Substitutions in an antibody Fv against the RimO TRAM domain

The target is the TRAM domain of the ribosomal protein uS12 methylthiotransferase RimO from Aliarcobacter butzleri: ESEVGKTFEVYIDGESEEHEYLLSARKTIWAPSIDGEIYINDNELSEGEQIKFGQIYTVKITELVGDKLLATVIK

The starting Fv: VH: EVQLVESGGGLVQPGGSLRLSCAASGFTYSKLDSHWVRQAPGKGLEWVAYIRSGGSTTYYADSVKGRFTISADTSKNTAYLQMNSLRAEDTAVYYCARGLSSDQYGYFAYWGQGTLVTVSS VL: DIQMTQSPSSLSASVGDRVTITCRASQSIDDDLAWYQQKPGKAPKLLIYSASYLRSGVPSRFSGSRSGTDFTLTISSLQPEDFATYYCQQYDSWPLTFGQGTKVEIK

The two are predicted to dock like this:
Amino acid sequence: ESEVGKTFEVYIDGESEEHEYLLSARKTIWAPSIDGEIYINDNELSEGEQIKFGQIYTVKITELVGDKLLATVIK
Amino acid sequence: EVQLVESGGGLVQPGGSLRLSCAASGFTYSKLDSHWVRQAPGKGLEWVAYIRSGGSTTYYADSVKGRFTISADTSKNTAYLQMNSLRAEDTAVYYCARGLSSDQYGYFAYWGQGTLVTVSS
Amino acid sequence: DIQMTQSPSSLSASVGDRVTITCRASQSIDDDLAWYQQKPGKAPKLLIYSASYLRSGVPSRFSGSRSGTDFTLTISSLQPEDFATYYCQQYDSWPLTFGQGTKVEIK
Repeated sequence: ESEVGKTFEVYIDGESEEHEYLLSARKTIWAPSIDGEIYINDNELSEGEQIKFGQIYTVKITELVGDKLLATVIK
Repeated sequence: EVQLVESGGGLVQPGGSLRLSCAASGFTYSKLDSHWVRQAPGKGLEWVAYIRSGGSTTYYADSVKGRFTISADTSKNTAYLQMNSLRAEDTAVYYCARGLSSDQYGYFAYWGQGTLVTVSS
Repeated sequence: DIQMTQSPSSLSASVGDRVTITCRASQSIDDDLAWYQQKPGKAPKLLIYSASYLRSGVPSRFSGSRSGTDFTLTISSLQPEDFATYYCQQYDSWPLTFGQGTKVEIK
């Protein structure tokens, strides 16, 4: 899938069960369908801002590895 | 399985230099972020330094600014702490540590075993 | 720099006791506070983050709470493996700072 570079609204759930040190995310019900599981591995948030679990963020897909989508939190 | 391993500790004279290494393994798909936290014998914990995303952002405790330099080699998944102008009060076990994720980096979910630095005549 | 003041500096308790440790920040730190357990010769272990969130794998007898700039770690029923030194740590601003520690000893 050519999802790299696209942005989505996601819930960030917390620690990933499969990949320690990554955060797990799910797209909102209003977001376009995408193939693959979304993992958060970076952010462009302001200095000192922390991601709060269970909240909605806009992420940009930066890489596809197998069936996994790596994403950076933009806002 | 994730792992952090410190190395490079030892005995050094005041005014001397030492370089610590923190090798990371098992942190698949993550960016290299690393903290150093130290603990003097019988004392509490003191945060020392942080490097984010392989070197784009660094922070230091005032007690080490100008003397210590944190750096990273992302191709080796290794962070370094270059310690110059060492003083007796730098004697401590030095831990490398990482947050819960690269996006949760102000607190320390993963720790190495520590490496002892002794600064003594 | 934000100073974190822990109390008590040590306490003695028996297995089964409810143990409460407090940590006061010198200024507002929102919920940006973590708690650690450290046993002799070992690295610290994260227990609580964001003042009240339990790290995955930490027993539910541990809990954290906040009232203004006062933060509390509670162990509801002390177990033999809980005898250790506990540290709080703020991450609201740089430099990151720890409390001085609270040693929990067997009575």

Binder residues are marked HC (heavy chain) or LC (light chain) and numbered sequentially along each chain, not by an antibody scheme. Unmarked residues belong to the target. All structures and binding outcomes here are in silico predictions, not measurements.

The site is mostly loops, with some strand. One side presents E20 and Y21 near the hydrophobic L22, L23, V65 and L70. A polar stretch runs from N41 through D42 and N43 to E47, followed by Q50, I51, K52 and F53, with E15 nearby. Each candidate is built on the running best and compared with it.

1. The candidate changes HC Y to Q at position 29, R to M at position 52 and Y to F at position 59. It is predicted to bind more weakly and is dropped. HC Y29 in CDR-H1 normally rests against H19, L22, V65, K68 and L70, while in CDR-H2, HC R52 pairs with D42 and HC Y59 hydrogen-bonds to E47. The substitutions remove a ring, a charge and a hydroxyl, respectively. The model cannot place the variant reliably, so any of these could matter.

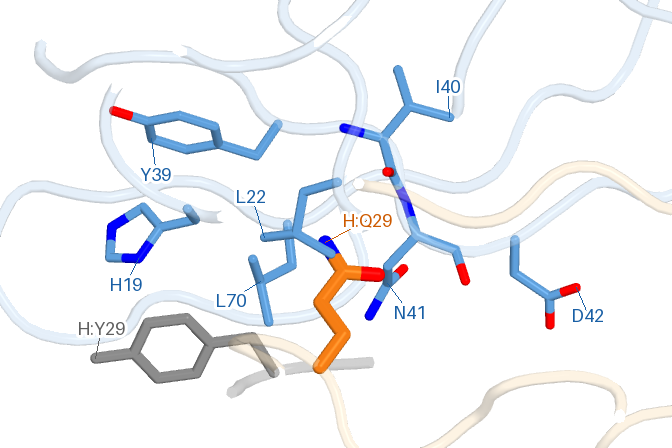
HC Y29Q laid onto the earlier pose near L22, N41 and L70, with the old side chain gray, the new one orange and target residues blue. Throughout, dashed lines are the polar contacts of just the one model drawn; the text counts only contacts that most of the models share.

2. HC Y to I at position 105, in CDR-H3, leaves predicted binding unchanged. The tyrosine only grazes G48, E49 and Q50, and isoleucine makes no lasting contact, so the ring probably contributes little here. The starting design remains the running best.

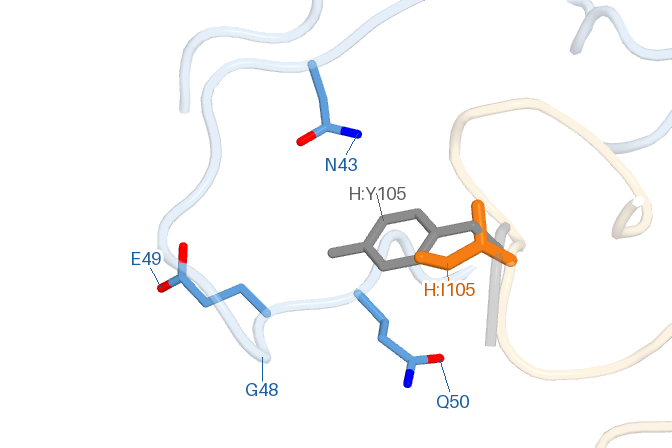
HC Y105I beside G48, E49 and Q50.

3. Next come HC S to A at position 101, LC Y to D at position 91 and LC S to K at position 93. Predicted affinity rises, and all three carry forward. In CDR-L3, LC D91 hydrogen-bonds to Q50 through side chain and backbone, where tyrosine simply leaned on it. In CDR-H3, HC A101 gives up contact with Y21 but stays against L23, a suitable neighbor for a methyl group. LC position 93 is off the interface either way. Nearby, HC R52 gains a hydrogen bond to N43 as HC D103 rearranges its bonding. The better match to Q50 is a plausible cause, but no substitution is isolated.

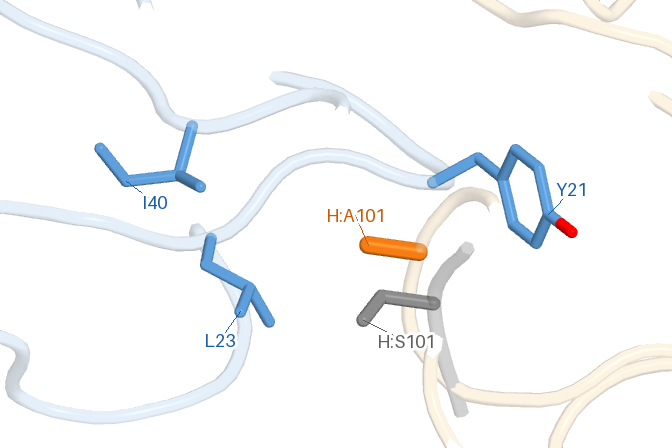
HC S101A with Y21, L23 and I40.

4. With HC D to F at position 33, in CDR-H1, the modelled interaction gets weaker. Aspartate hydrogen-bonds to Y21, whereas phenylalanine cannot and lies against the charged D42. HC R98 also loses its contact with Y21. A small polar partner seems to suit this spot better than a greasy ring, and HC D33 stays.

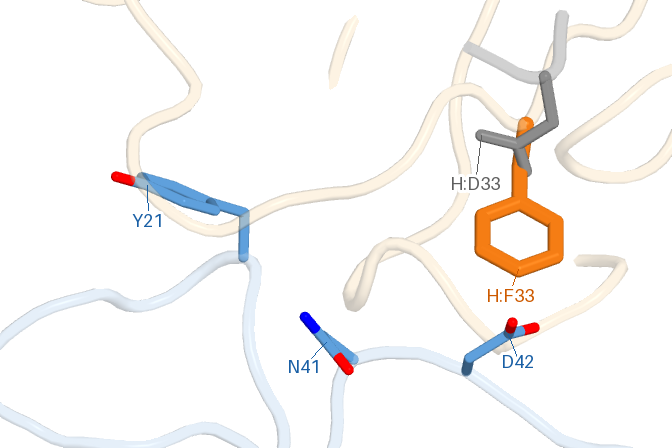
HC D33F with Y21, N41 and D42.

5. LC S to D at position 52, in CDR-L2, outperforms the running best in silico and is kept. Neither residue has a stable contact with the target, so the contacts do not explain the gain.

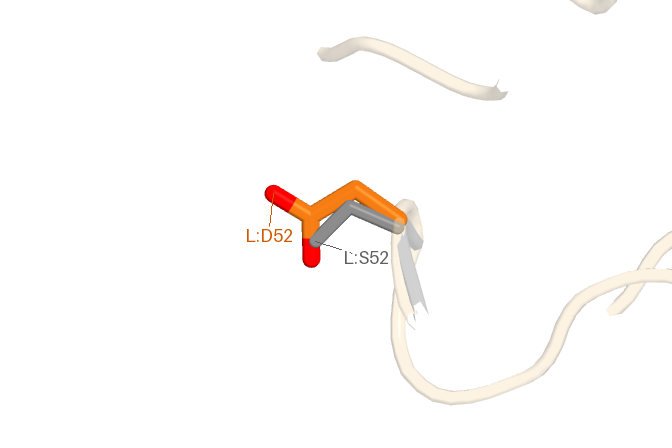
LC S52D, with no target residue close enough to draw.

6. For HC S to M at position 34, in CDR-H1, predicted binding is about the same. Neither side chain engages the target. HC Y110 picks up a hydrogen bond to E20 without evident benefit, and the candidate is not adopted.

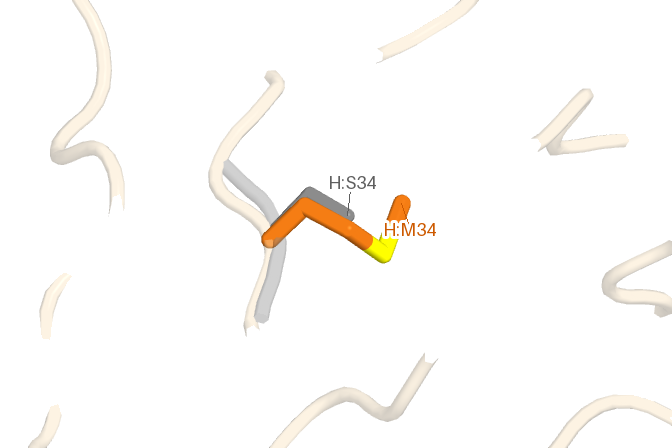
HC S34M, with no target residue within drawing range.

7. This candidate combines HC F to I at position 27, HC S to F at position 30, HC Y to L at position 107 and LC Y to W at position 49. Predicted affinity falls sharply, and it is discarded. In the running best, HC F27 and HC S30 flank Y21, and HC Y107 touches F53. The framework residue LC Y49 covers G14, E15 and F53 and hydrogen-bonds to the E15 backbone. Reshaping both patches may spoil the fit, but the variant's placement is too uncertain to say where.

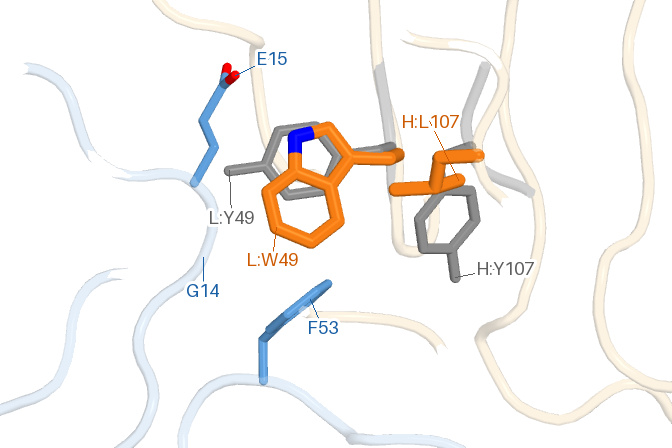
LC Y49W and HC Y107L laid onto the earlier pose, with G14, E15 and F53.

8. The substitutions are HC D to H at position 103, HC Q to L at position 104 and LC R to N at position 55. The candidate is predicted to bind far more weakly and is dropped. In CDR-H3, HC D103 sits by D42, and HC Q104 hydrogen-bonds to Q50 and the I51 backbone. In CDR-L2, LC R55 forms a salt bridge with E15. Leucine has no polar group and asparagine no charge to replace those links, which may explain the loss, though no dependable pose emerges.

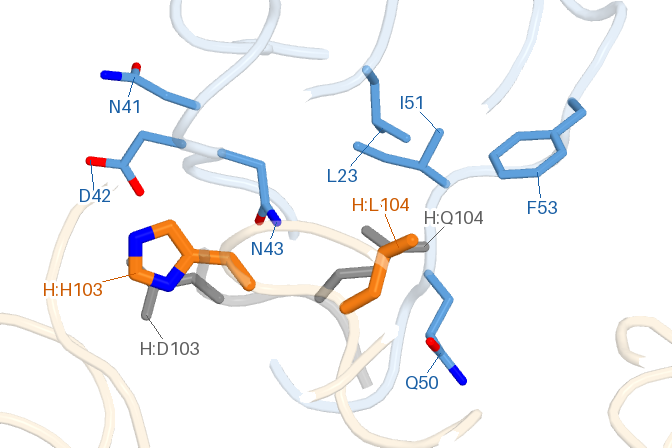
HC D103H and HC Q104L near D42, N43, Q50 and I51.

9. HC G to D at position 54, in CDR-H2, leaves predicted affinity essentially level. Neither residue contacts the target. HC R52 trades its hydrogen bond to N43 for a salt bridge with D42, and HC A101 gains a backbone hydrogen bond to Y21. The running best stands.

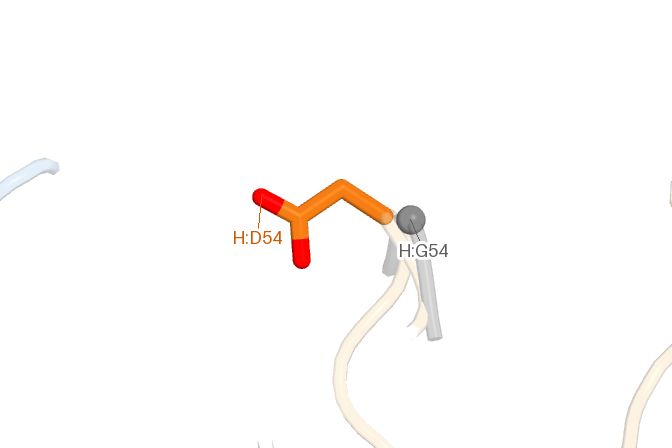
HC G54D, with no target residue near enough to show.

10. Here the HC takes F to L at position 27, Y to T at position 29 and Y to R at position 110. Predicted binding is greatly reduced, so none is kept. HC L27 no longer reaches Y21. HC T29 only brushes N41, leaving the patch around L22, V65 and L70 uncovered. At the end of CDR-H3, HC Y110 lay against E20 and Y21 and hydrogen-bonded to the Y21 backbone, while arginine offers just a salt bridge to E20. That charge pair apparently cannot make up for three lost rings.

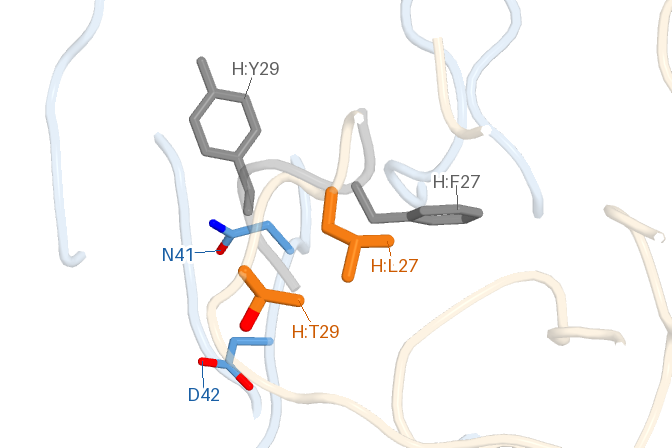
HC Y29T and HC F27L, with the old binder laid onto the new pose, near N41 and D42.

11. HC Y to W at position 110, on its own, underperforms heavily in silico and is rejected. Tryptophan still lies against E20 and Y21, but the hydrogen bond to the Y21 backbone disappears, as does the one from HC R52 to N43. An aromatic surface alone seems insufficient, and the tyrosine hydroxyl probably matters.

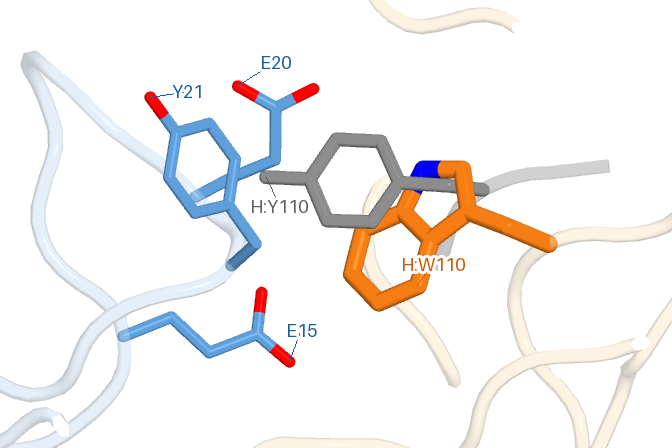
HC Y110W with E15, E20 and Y21.

12. With HC Y to H at position 110, the modelled interaction gets much weaker, and tyrosine stays. The shorter ring touches E20 but loses both the packing and the backbone bond with Y21. HC D33 lets go of Y21 too. Together with the tryptophan result, this suggests the position needs tyrosine's particular reach and shape.

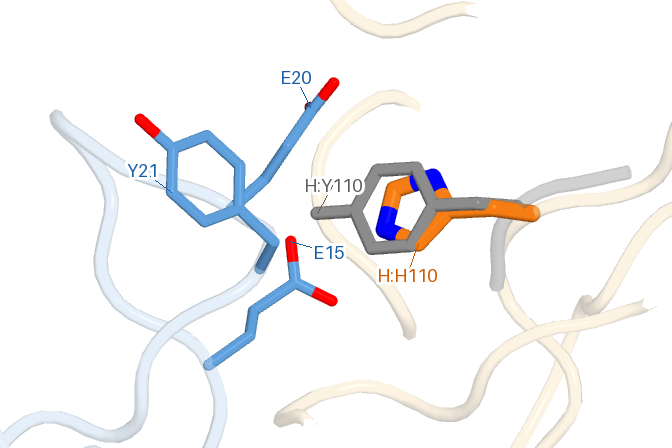
HC Y110H with E15, E20 and Y21.

13. The candidate carries HC S to D at position 53, HC G to S at position 99, HC Y to G at position 110 and LC D to N at position 30. Predicted affinity falls steeply, and it is set aside. HC positions 53 and 99 lose faint contacts with D42 and Y21, respectively. HC G110 scarcely meets Y21, and although other residues move in, HC F27 and HC D33 lose hold of it. In CDR-L1, LC N30 still touches K52 but lacks the salt bridge. Given candidates 11 and 12, removing the tyrosine could be enough to explain this.

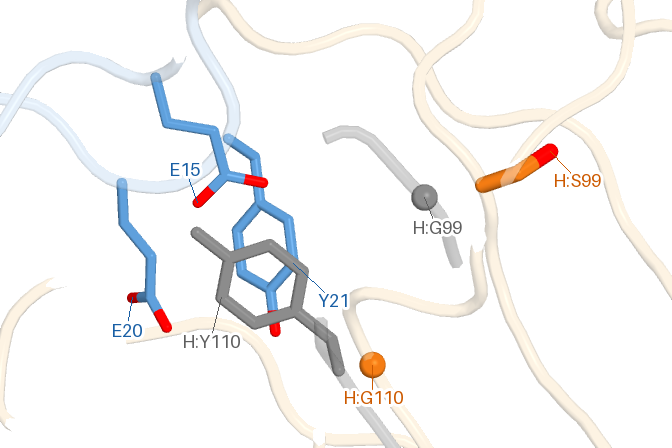
HC Y110G and HC G99S with E15, E20 and Y21.

14. HC A to G at position 101, HC S to L at position 102 and LC D to E at position 32 come together. The candidate is predicted to bind much more weakly and is not kept. Glycine removes the methyl that meets L23. Leucine adds hydrophobic bulk where serine lightly touches Y21, N41, D42 and N43, and glutamate lengthens a CDR-L1 side chain already paired with K52. Crowding or a looser CDR-H3 could be responsible, but the model settles on no clear arrangement.

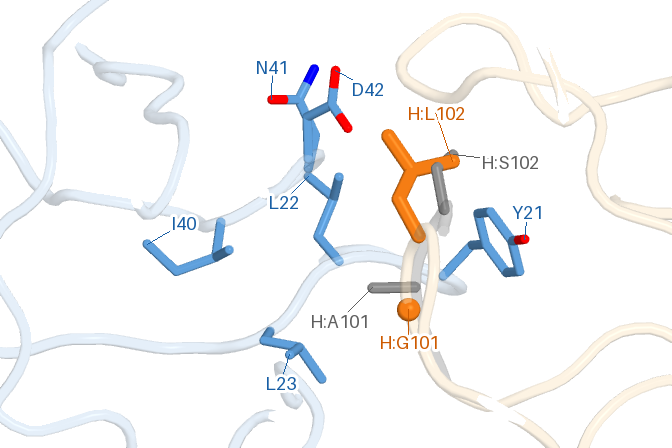
HC S102L and HC A101G near Y21, L23, N41 and D42.

15. The HC receives Y to Q at position 29, Q to N at position 104 and Y to R at position 110. Predicted binding is sharply reduced, and the running best is retained. The tyrosines that cover the L22 patch and Y21 are both gone, and the shorter amide may not reach Q50 and I51. This fits earlier losses at these positions, though the new contacts cannot be read from so uncertain a pose.

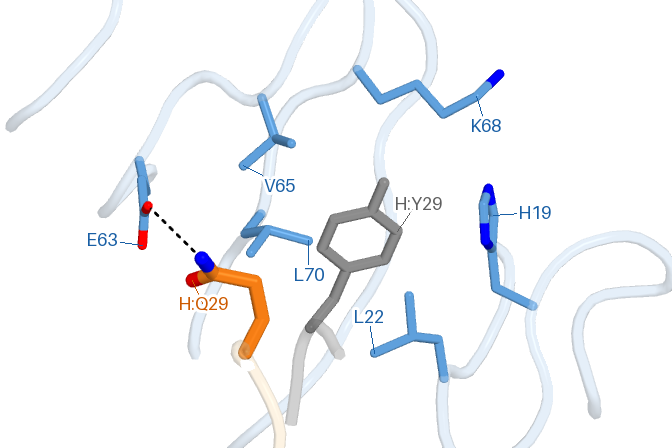
HC Y29Q near L22, V65, K68 and L70.

16. On the HC, the candidate has S to M at position 34, T to K at position 58, D to N at position 103 and Y to P at position 107. The modelled interaction gets stronger, and all four carry forward. HC D103 held a negative charge close to D42, whereas the similarly sized, neutral asparagine hydrogen-bonds to it and keeps the backbone bond to N43. HC P107 gives up contact with F53, but the backbones of HC Y105 and HC G106 now bond to Q50. HC positions 34 and 58 stay off the interface, and the methionine alone was neutral in candidate 6. Relief of charge repulsion is a likely contributor, perhaps with a reshaped loop, though neither is tested separately.

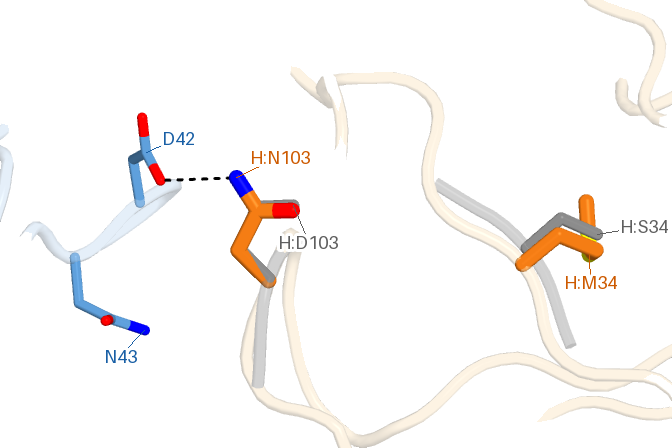
HC D103N and HC S34M, with D42 and N43.

17. The substitutions are HC Y to R at position 59, HC S to N at position 102, LC S to G at position 50 and LC S to T at position 56. The candidate underperforms by a wide margin in silico and is dropped. HC R59 replaces a hydrogen bond to E47 with a salt bridge, and HC N102 bonds to D42 and N43. In CDR-L2, LC T56 newly bonds to E15 and the S16 backbone, while LC G50 loses a slight touch on F53. However, the pose shifts, breaking the hydrogen bonds from HC D33 to Y21 and from HC R52 to N43. The new contacts may come at the expense of the overall fit.

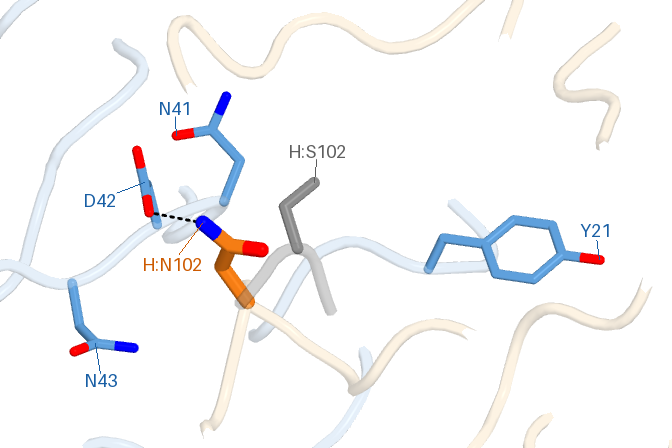
HC S102N with Y21, N41, D42 and N43.

The overall best is candidate 16, which accumulates the substitutions of candidates 3, 5 and 16. It has a confidently modelled interface and is predicted to bind far more tightly than the starting Fv.

Its sequence: VH: EVQLVESGGGLVQPGGSLRLSCAASGFTYSKLDMHWVRQAPGKGLEWVAYIRSGGSTKYYADSVKGRFTISADTSKNTAYLQMNSLRAEDTAVYYCARGLASNQYGPFAYWGQGTLVTVSS VL: DIQMTQSPSSLSASVGDRVTITCRASQSIDDDLAWYQQKPGKAPKLLIYSADYLRSGVPSRFSGSRSGTDFTLTISSLQPEDFATYYCQQDDKWPLTFGQGTKVEIK

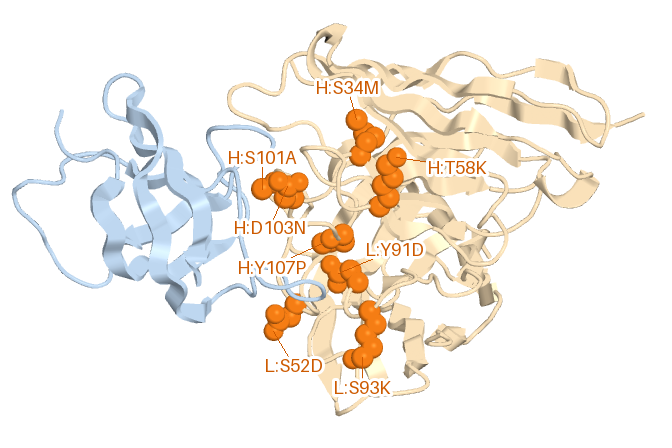
The whole final complex, with the target pale blue, the binder pale orange and side chains that differ from the start as orange spheres.

The predictions favor a binder that holds Y21 closely. The clearest evidence, from single substitutions, is for tyrosine at HC 110 and aspartate at HC 33, both hydrogen-bonding to it. Combined substitutions also point, less firmly, to keeping HC F27 against Y21 and HC Y29 over L22, V65 and L70.

Along CDR-H3, the favored pattern is a small hydrophobic residue at HC 101 by L23, serine at HC 102, a neutral amide at HC 103 facing D42, and glutamine at HC 104 for Q50 and I51. LC D91 gives Q50 another polar partner. Around the edge, the best design matches charges, with LC R55 at E15, HC K31 at D42, and LC D30, D32 and D92 at K52, while LC Y49 covers E15 and F53.

The predictions argue against replacing HC Y110, even with another aromatic, and against a hydrophobic ring at HC 33. More tentatively, they disfavor an acid at HC 103 next to D42, larger side chains at HC 102, and new polar contacts that cost the binder its hold on Y21.